The starting design is a 113-residue nanobody (VHH) directed at a STAS/SEC14 domain-containing protein from Labilibaculum. Every structure and effect described here comes from computational prediction of the complex, and none from measurement.

Target sequence: MNVELIGRIDFKEMSAYCEKISKDNNLPGSLRILEDATLAVFDFDIDKVDQINQIMVSRIAGNRIIIHALLRTEPISTAYGMISEMANTDPRYNAKVFSTWQIAMDWLQSR

Starting nanobody sequence: QVQLQESGGGLVQAGGSLRLSCAASGNTFSRYSYGWYRQAPGKEREFVAAILSDGRAGYADSVKGRFTISRDNAKNTVYLQMNSLKPEDTAVYYCASLNPVYWGQGTQVTVSS

Predicted complex (target, then binder):
Amino acid sequence: MNVELIGRIDFKEMSAYCEKISKDNNLPGSLRILEDATLAVFDFDIDKVDQINQIMVSRIAGNRIIIHALLRTEPISTAYGMISEMANTDPRYNAKVFSTWQIAMDWLQSR
Amino acid sequence: QVQLQESGGGLVQAGGSLRLSCAASGNTFSRYSYGWYRQAPGKEREFVAAILSDGRAGYADSVKGRFTISRDNAKNTVYLQMNSLKPEDTAVYYCASLNPVYWGQGTQVTVSS
């Protein structure tokens, strides 16, 4: 599953995106996401990343596993991704930050 | 608004340690999250570490286990403890607030082999 985030992404937009992914019952039990946010600026307090992570995991159906590759090249947006990677404690949600598409794709395929 | 000033850079041998400081002035320090970034000659500025207002921290893979970011709200200061330094750590190191973004002026770290 490939996602592209472009432009200013506020808390409401990020919340809606995460909620859609967690709620969609048509998605597979092993969900692999490449999120390309190389052209995005996150326009919300980085301290709210915990709330974003909780939205992602709040309705994970059954034993679904989410593998989330966060593609970032801009330094500030990279900080958002790194905090998301470190802040999550739910074993059903696995996030990792990458700076290149190929390394992100390799990681997604190996999980 | 926040004004940031880095200090503590210098020349160090490979395997050595340095502690960078980032002094913040202006608005409420304790409500902000901060990060350290670096820029080597001829390269783009890259993320090193970030610390949330509640003290939780995240790191780039290249520095995990060697660098530690911390904050002292009483002193309005963010620190970067750098251990086991390598020549590839040579760069200008910048402190920044994360939302809103304010950059410091940078401090040079040079790691000799």

Residues are numbered sequentially along each chain, without an antibody numbering scheme. The nanobody lies against a largely helical surface, using its framework as well as its loops. Framework residues Y37, F47 and W103, together with V101 of CDR3, cover target P75, I76, T78, A79 and M82. L52 of CDR2 rests against target I46 and I83, and L98 of CDR3 against I46 and A79.

Polar contacts surround this hydrophobic patch. Binder S33 and S53 hydrogen-bond to target D47, while binder N99 reaches target F44, D45 and Y80. Binder R56, D61 and K64 form salt bridges with target D50, K96 and E85, respectively.

## Variant 1: S53V

S53V, in CDR2, probably makes no difference to binding. Valine lacks the hydroxyl of serine, but it packs against target D47 and hydrogen-bonds to it through the backbone, which may compensate. Elsewhere, binder L98 loses contact with target A79. The starting design remains the parent sequence.

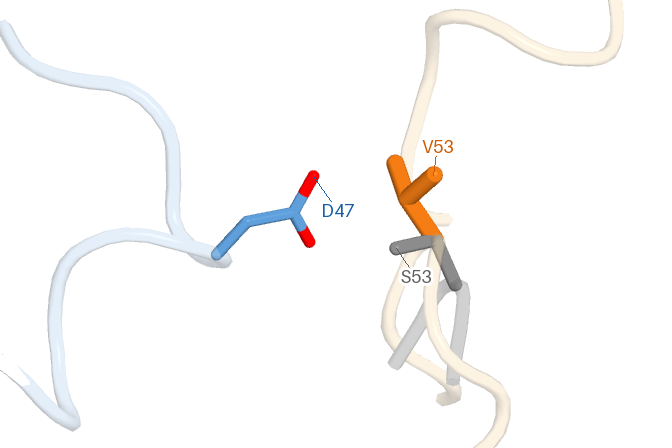
S53V beside target D47, with the old side chain in gray, the new one in orange and target residues in blue. Each close-up shows one of several predicted models, with close polar atoms joined by dashes; the text counts only contacts that most of the models share.

## Variant 2: S97D

For S97D, in CDR3, predicted binding to the target is lower. The serine has no stable target contact, and the variant cannot be placed with confidence, so contacts do not explain the result. An added negative charge may disturb the loop or be poorly suited to the acidic target surface.

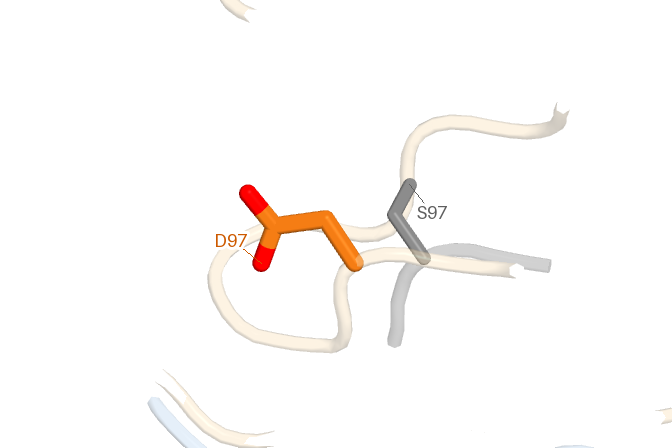
S97D, with no target residue near enough to be drawn.

## Variant 3: L52E

Versus the parent sequence, the L52E variant is predicted to be the weaker binder. The CDR2 leucine lies against target I46 and I83, and with glutamate no reliable binding geometry emerges. A carboxylate would be costly to bury between two isoleucines, particularly near target D47.

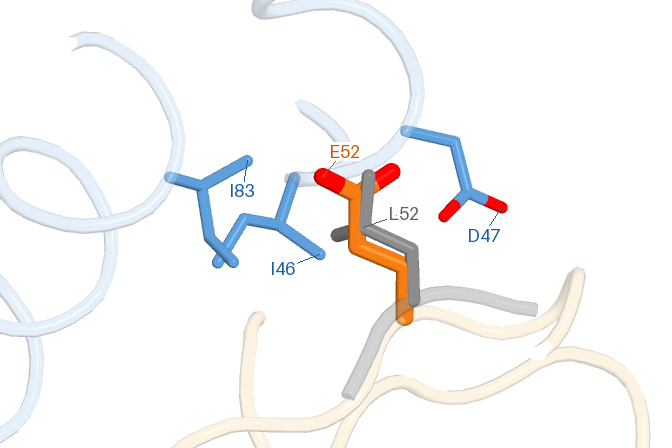
L52E with target I46, D47 and I83.

## Variant 4: N99P

The predicted binding outlook for N99P is negative. In CDR3, the asparagine hydrogen-bonds to target Y80 and the F44 backbone and packs against D45. Proline cannot donate hydrogen bonds and restricts the loop backbone, either of which could explain why the modelled complex becomes uncertain.

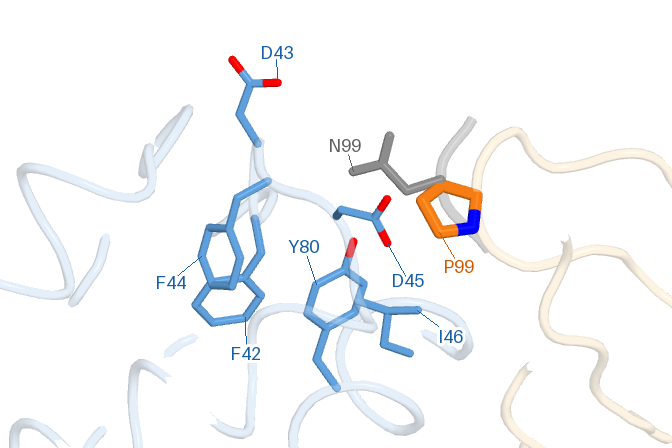
N99P with target residues F42 through I46 and Y80.

## Variant 5: N99D

In the presence of N99D, modelled binding to the target appears diminished, and no dependable pose is found. Aspartate is close to asparagine in shape, but it removes the amide donor and would place a negative charge near target D43 and D45. Charge repulsion is a plausible cause.

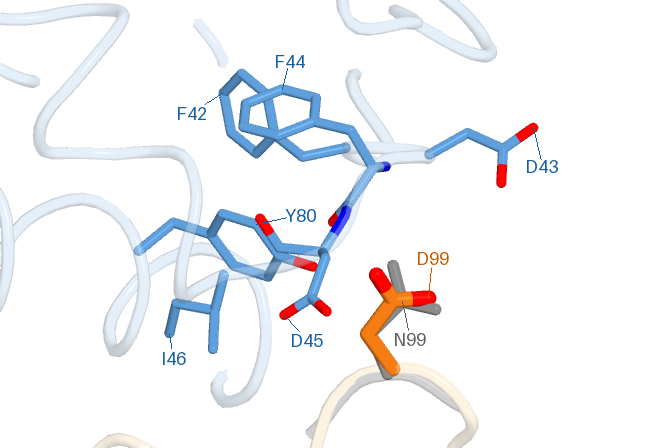
N99D, overlaid on the parent pose, with target residues F42 through I46 and Y80.

## Variant 6: S53D

S53D is predicted to impair binding. It replaces a hydroxyl that hydrogen-bonds to target D47 with a carboxylate expected to repel that residue, and the nanobody no longer docks convincingly. Since valine is tolerated here, the charge is a likelier problem than the missing hydroxyl.

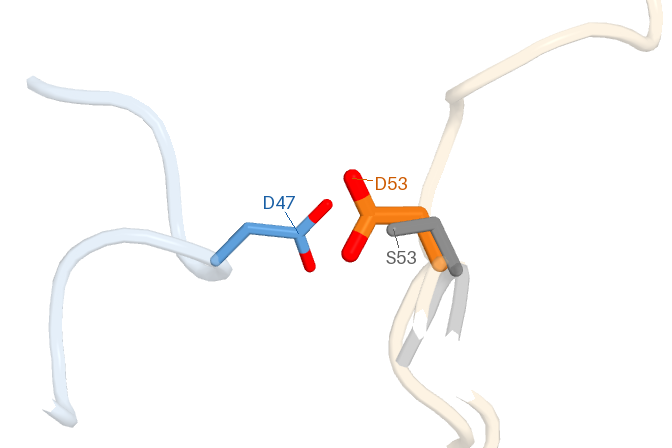
S53D, overlaid on the parent pose, beside target D47.

## Variant 7: S97I

For S97I, computed binding to the target is steady. Neither serine nor isoleucine makes a lasting target contact, although binder L98 loses its contact with target A79 and binder N99 its hydrogen bond to Y80. Tolerance of this larger side chain suggests that S97D suffers from its polarity or charge rather than its size.

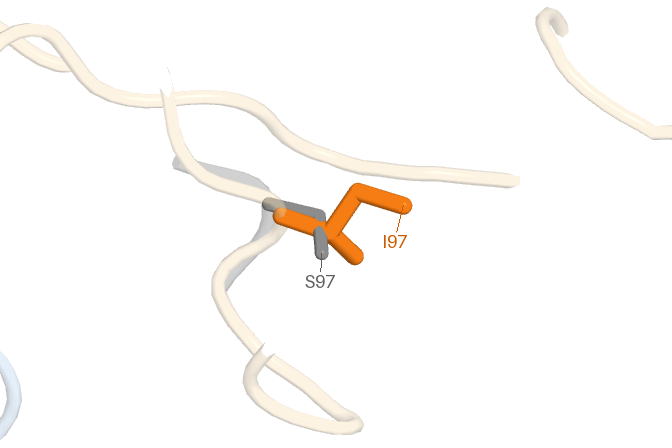
S97I, with no target residue within drawing distance.

## Variant 8: S33R

Compared with the parent sequence, the S33R variant is expected to bind more weakly. The CDR1 serine hydrogen-bonds to target D47. Arginine could in principle pair with that aspartate, yet the variant has no well-defined pose. The site may be too confined for a long side chain, even one of complementary charge.

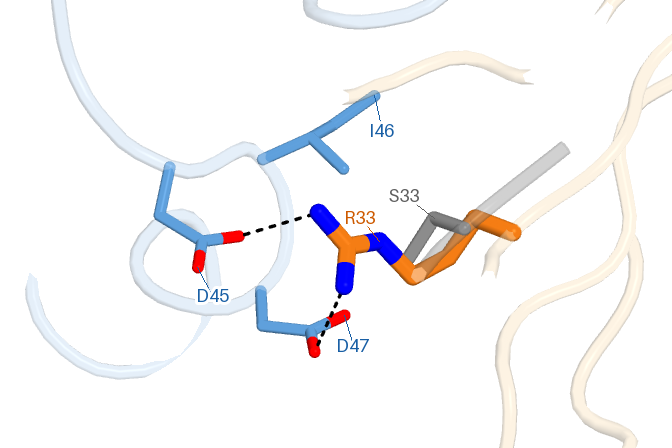
S33R with target D45, I46 and D47.

## Variant 9: R56L

The predicted binding outlook for R56L is neutral. This CDR2 position exchanges a salt bridge with target D50 for nonpolar contact with A87, and binder L98 loses contact with target A79. Either the salt bridge contributes little or the new packing offsets its loss. The parent sequence is still the starting design.

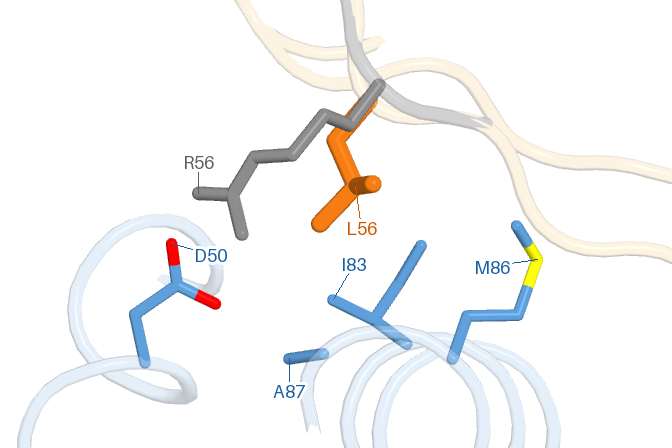
R56L with target D50, I83, M86 and A87.

## Variant 10: S53T

With S53T present, modelled binding to the target appears enhanced. Threonine keeps the side-chain hydrogen bond to target D47 and adds both packing and a backbone hydrogen bond to the same residue. It thus seems to combine the hydroxyl of serine with the branched shape of valine.

Neighboring contacts also adjust. Binder L52 gains contact with target D47, L98 moves from target A79 to I76, and N99 gains packing against target F44 while losing its hydrogen bond to Y80. S53T is carried forward in the parent sequence.

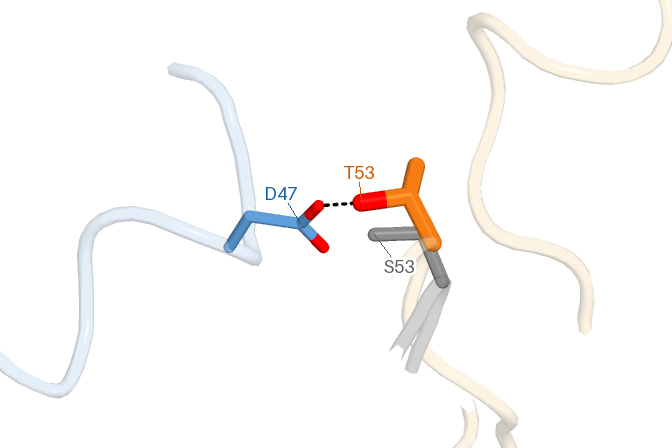
S53T beside target D47.

## Variant 11: L52S

L52S probably impairs binding, according to the prediction. Leucine now contacts target I46, D47 and I83, whereas serine only grazes D47 and leaves both isoleucines behind. Binder D54 also comes close to the like-charged target D50. Lost hydrophobic packing and added repulsion could both contribute.

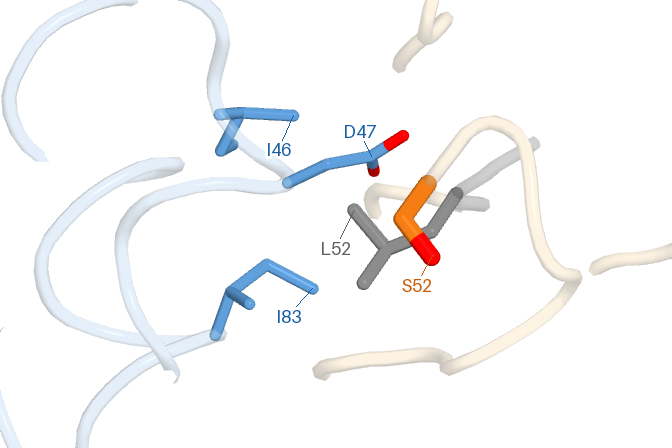
L52S with target I46, D47 and I83.

## Variant 12: L98W

For L98W, predicted binding to the target is much lower. The CDR3 leucine sits against target I46 and I76, and the tryptophan variant yields no trustworthy complex. The rigid indole is probably too large for this space, despite its hydrophobic character.

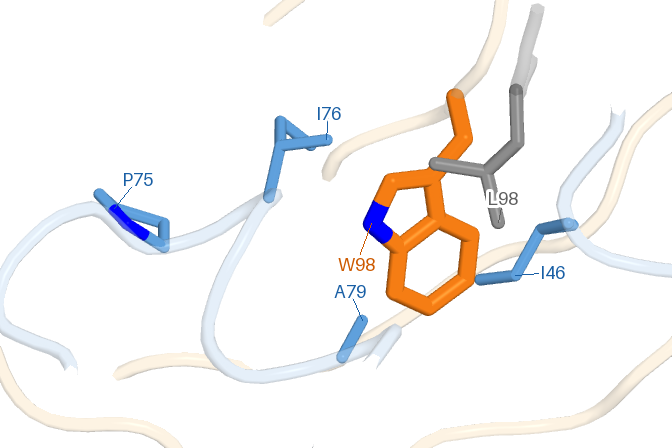
L98W with target I46, P75, I76 and A79.

## Variant 13: L52A

Relative to the parent sequence, the L52A variant is likely the weaker binder in the model. Alanine loses target I46 and only brushes D47 and I83. Binder D54 again approaches target D50, although a like-charge contact between binder D61 and target E85 disappears. Together with L52S, this suggests that position 52 needs enough bulk to reach both isoleucines.

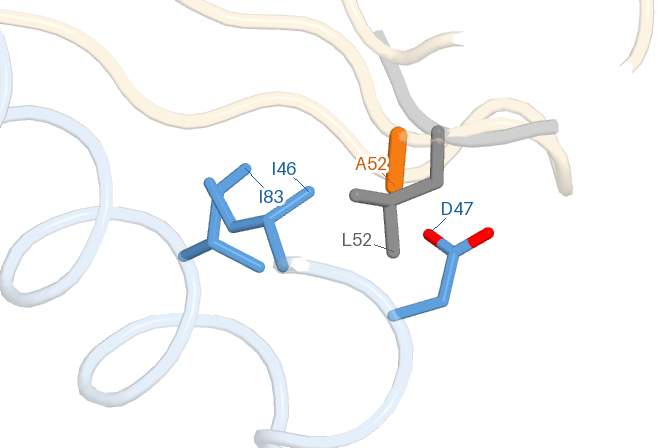
L52A with target I46, D47 and I83.

## Variant 14: N99W

The predicted binding outlook for N99W is positive. In the parent sequence, asparagine packs against target F44 and D45. Tryptophan keeps both contacts and extends to D43, with which it packs and forms a hydrogen bond. A broad, uncharged ring bearing a donor appears to suit this acidic loop, offering a combination that proline and aspartate lack.

Binder Y37 gains a hydrogen bond to the target P75 backbone, T53 loses its backbone bond to target D47, and L98 returns from target I76 to A79. N99W joins S53T in the parent sequence.

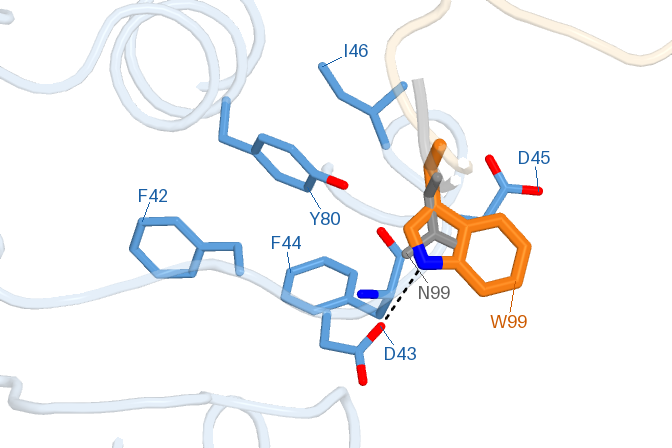
N99W with target residues F42 through I46 and Y80.

## Variant 15: L98S

In the presence of L98S, computed binding to the target appears enhanced. Serine keeps the contact with target I46 but gives up A79, and binder Y37 loses its hydrogen bond to the target P75 backbone. These losses do not explain the gain. A smaller residue may relieve crowding next to binder W99, which would be consistent with the poor result for L98W. The parent sequence now carries S53T, L98S and N99W.

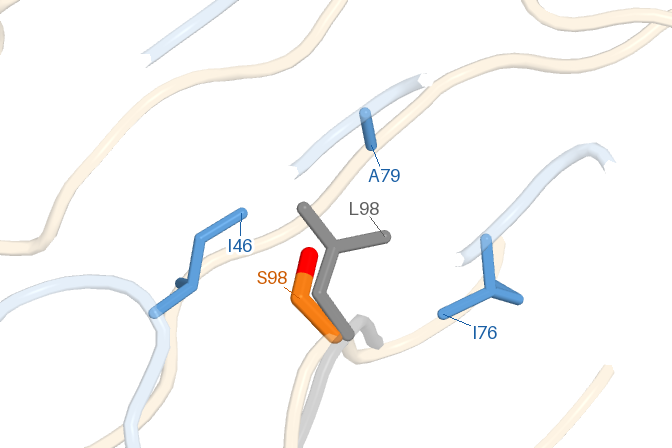
L98S with target I46, I76 and A79.

## Variant 16: L52F

L52F is predicted to impair binding severely. Phenylalanine retains contact with target I46 and I83 and adds M86, but the nanobody shifts on the target. Binder A50 loses contact with target I83, R56 loses contact with target M86, and the salt bridge from binder D61 to target K96 breaks. The ring seems to fit only by displacing other parts of the interface.

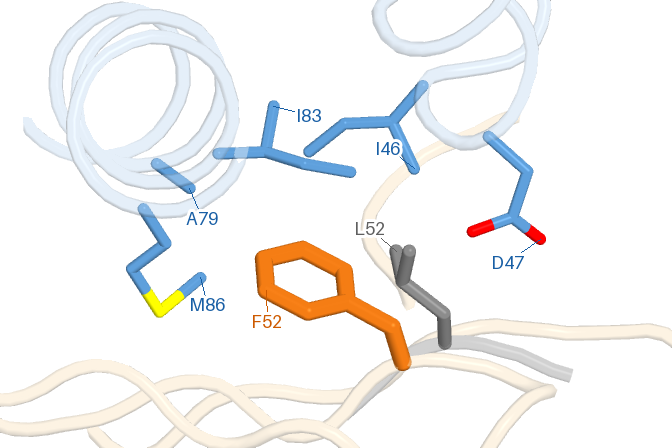
L52F with target I46, D47, A79, I83 and M86.

## Variant 17: A57W

For A57W, expected binding to the target is far lower. The CDR2 alanine makes only glancing contact with target I83 and M86, and with tryptophan the placement of the nanobody becomes unreliable. Light contact evidently need not mean free space, and the indole may collide with the helix or distort CDR2.

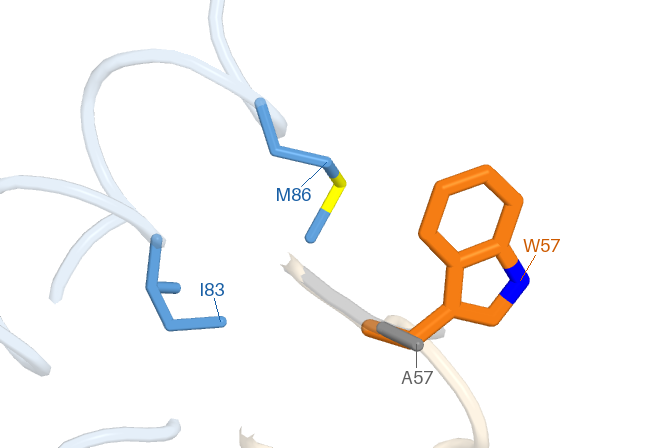
A57W, overlaid on the parent pose, with target I83 and M86.

## Variant 18: L52E

Versus the parent sequence, which now has three mutations, the L52E variant is predicted to be a much weaker binder. As in the starting background, replacing the leucine that contacts target I46 and I83 leaves no credible pose. The gains elsewhere do not appear to offset a charge at this hydrophobic site.

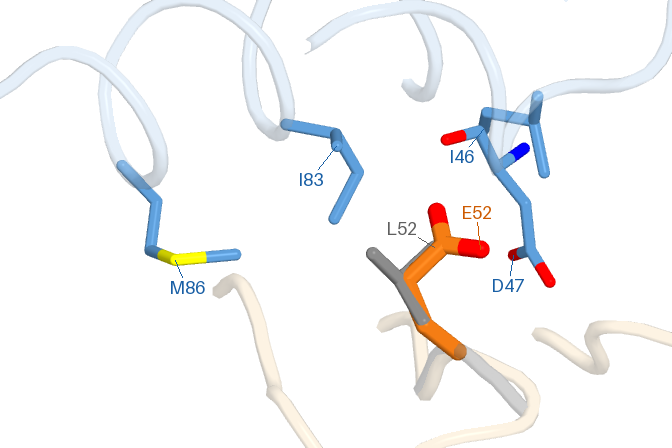
L52E, overlaid on the parent pose, with target I46, D47, I83 and M86.

## Variant 19: G58I

The predicted binding outlook for G58I is strongly negative. The CDR2 glycine only skims target I83 and M86, and the isoleucine variant does not settle into a clear binding mode. A branched side chain may prevent close approach to the helix, or the loop may need the backbone freedom of glycine.

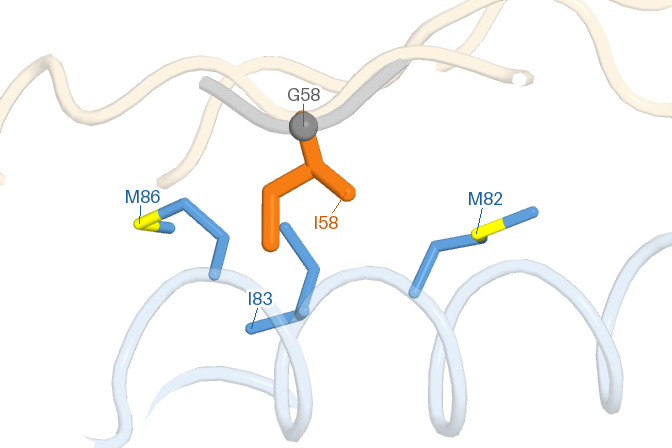
G58I, overlaid on the parent pose, with target M82, I83 and M86.

## Final design and target preferences

The best design overall carries S53T, L98S and N99W. Its interface is modelled with confidence, and its predicted binding is far better than that of the starting design.

Final nanobody sequence: QVQLQESGGGLVQAGGSLRLSCAASGNTFSRYSYGWYRQAPGKEREFVAAILTDGRAGYADSVKGRFTISRDNAKNTVYLQMNSLKPEDTAVYYCASSWPVYWGQGTQVTVSS

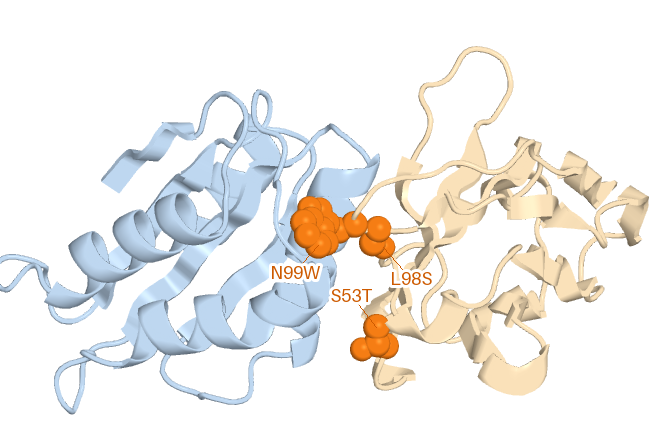
The whole final complex, with the target in pale blue, the binder in pale orange and the side chains that differ from the start as orange spheres.

The predictions favor a closely fitted hydrophobic center. Binder Y37, F47, V101 and W103 cover the target helix from P75 to M82, A50 contacts target I83, and D61 pairs with target K96, although none of these binder positions is tested by mutation. Against target I46 and I83, binder position 52 does best with leucine, ahead of the smaller, aromatic and acidic alternatives tried. Small residues are preferred at binder positions 57 and 58, and also at 98, where serine is tested only alongside W99.

Along the acidic stretch from target D43 to D47, the predictions favor uncharged hydrogen-bond donors of suitable size: serine at binder position 33, threonine at 53 and tryptophan at 99. Binder positions 56 and 97 tolerate leucine and isoleucine, respectively, without gain. The changes to avoid are negative charge at binder positions 52, 53, 97 and 99, proline at 99, arginine at 33, and added bulk at 52, 57, 58 and 98. Of the sites given a large aromatic side chain, only position 99, facing the target loop, is predicted to benefit.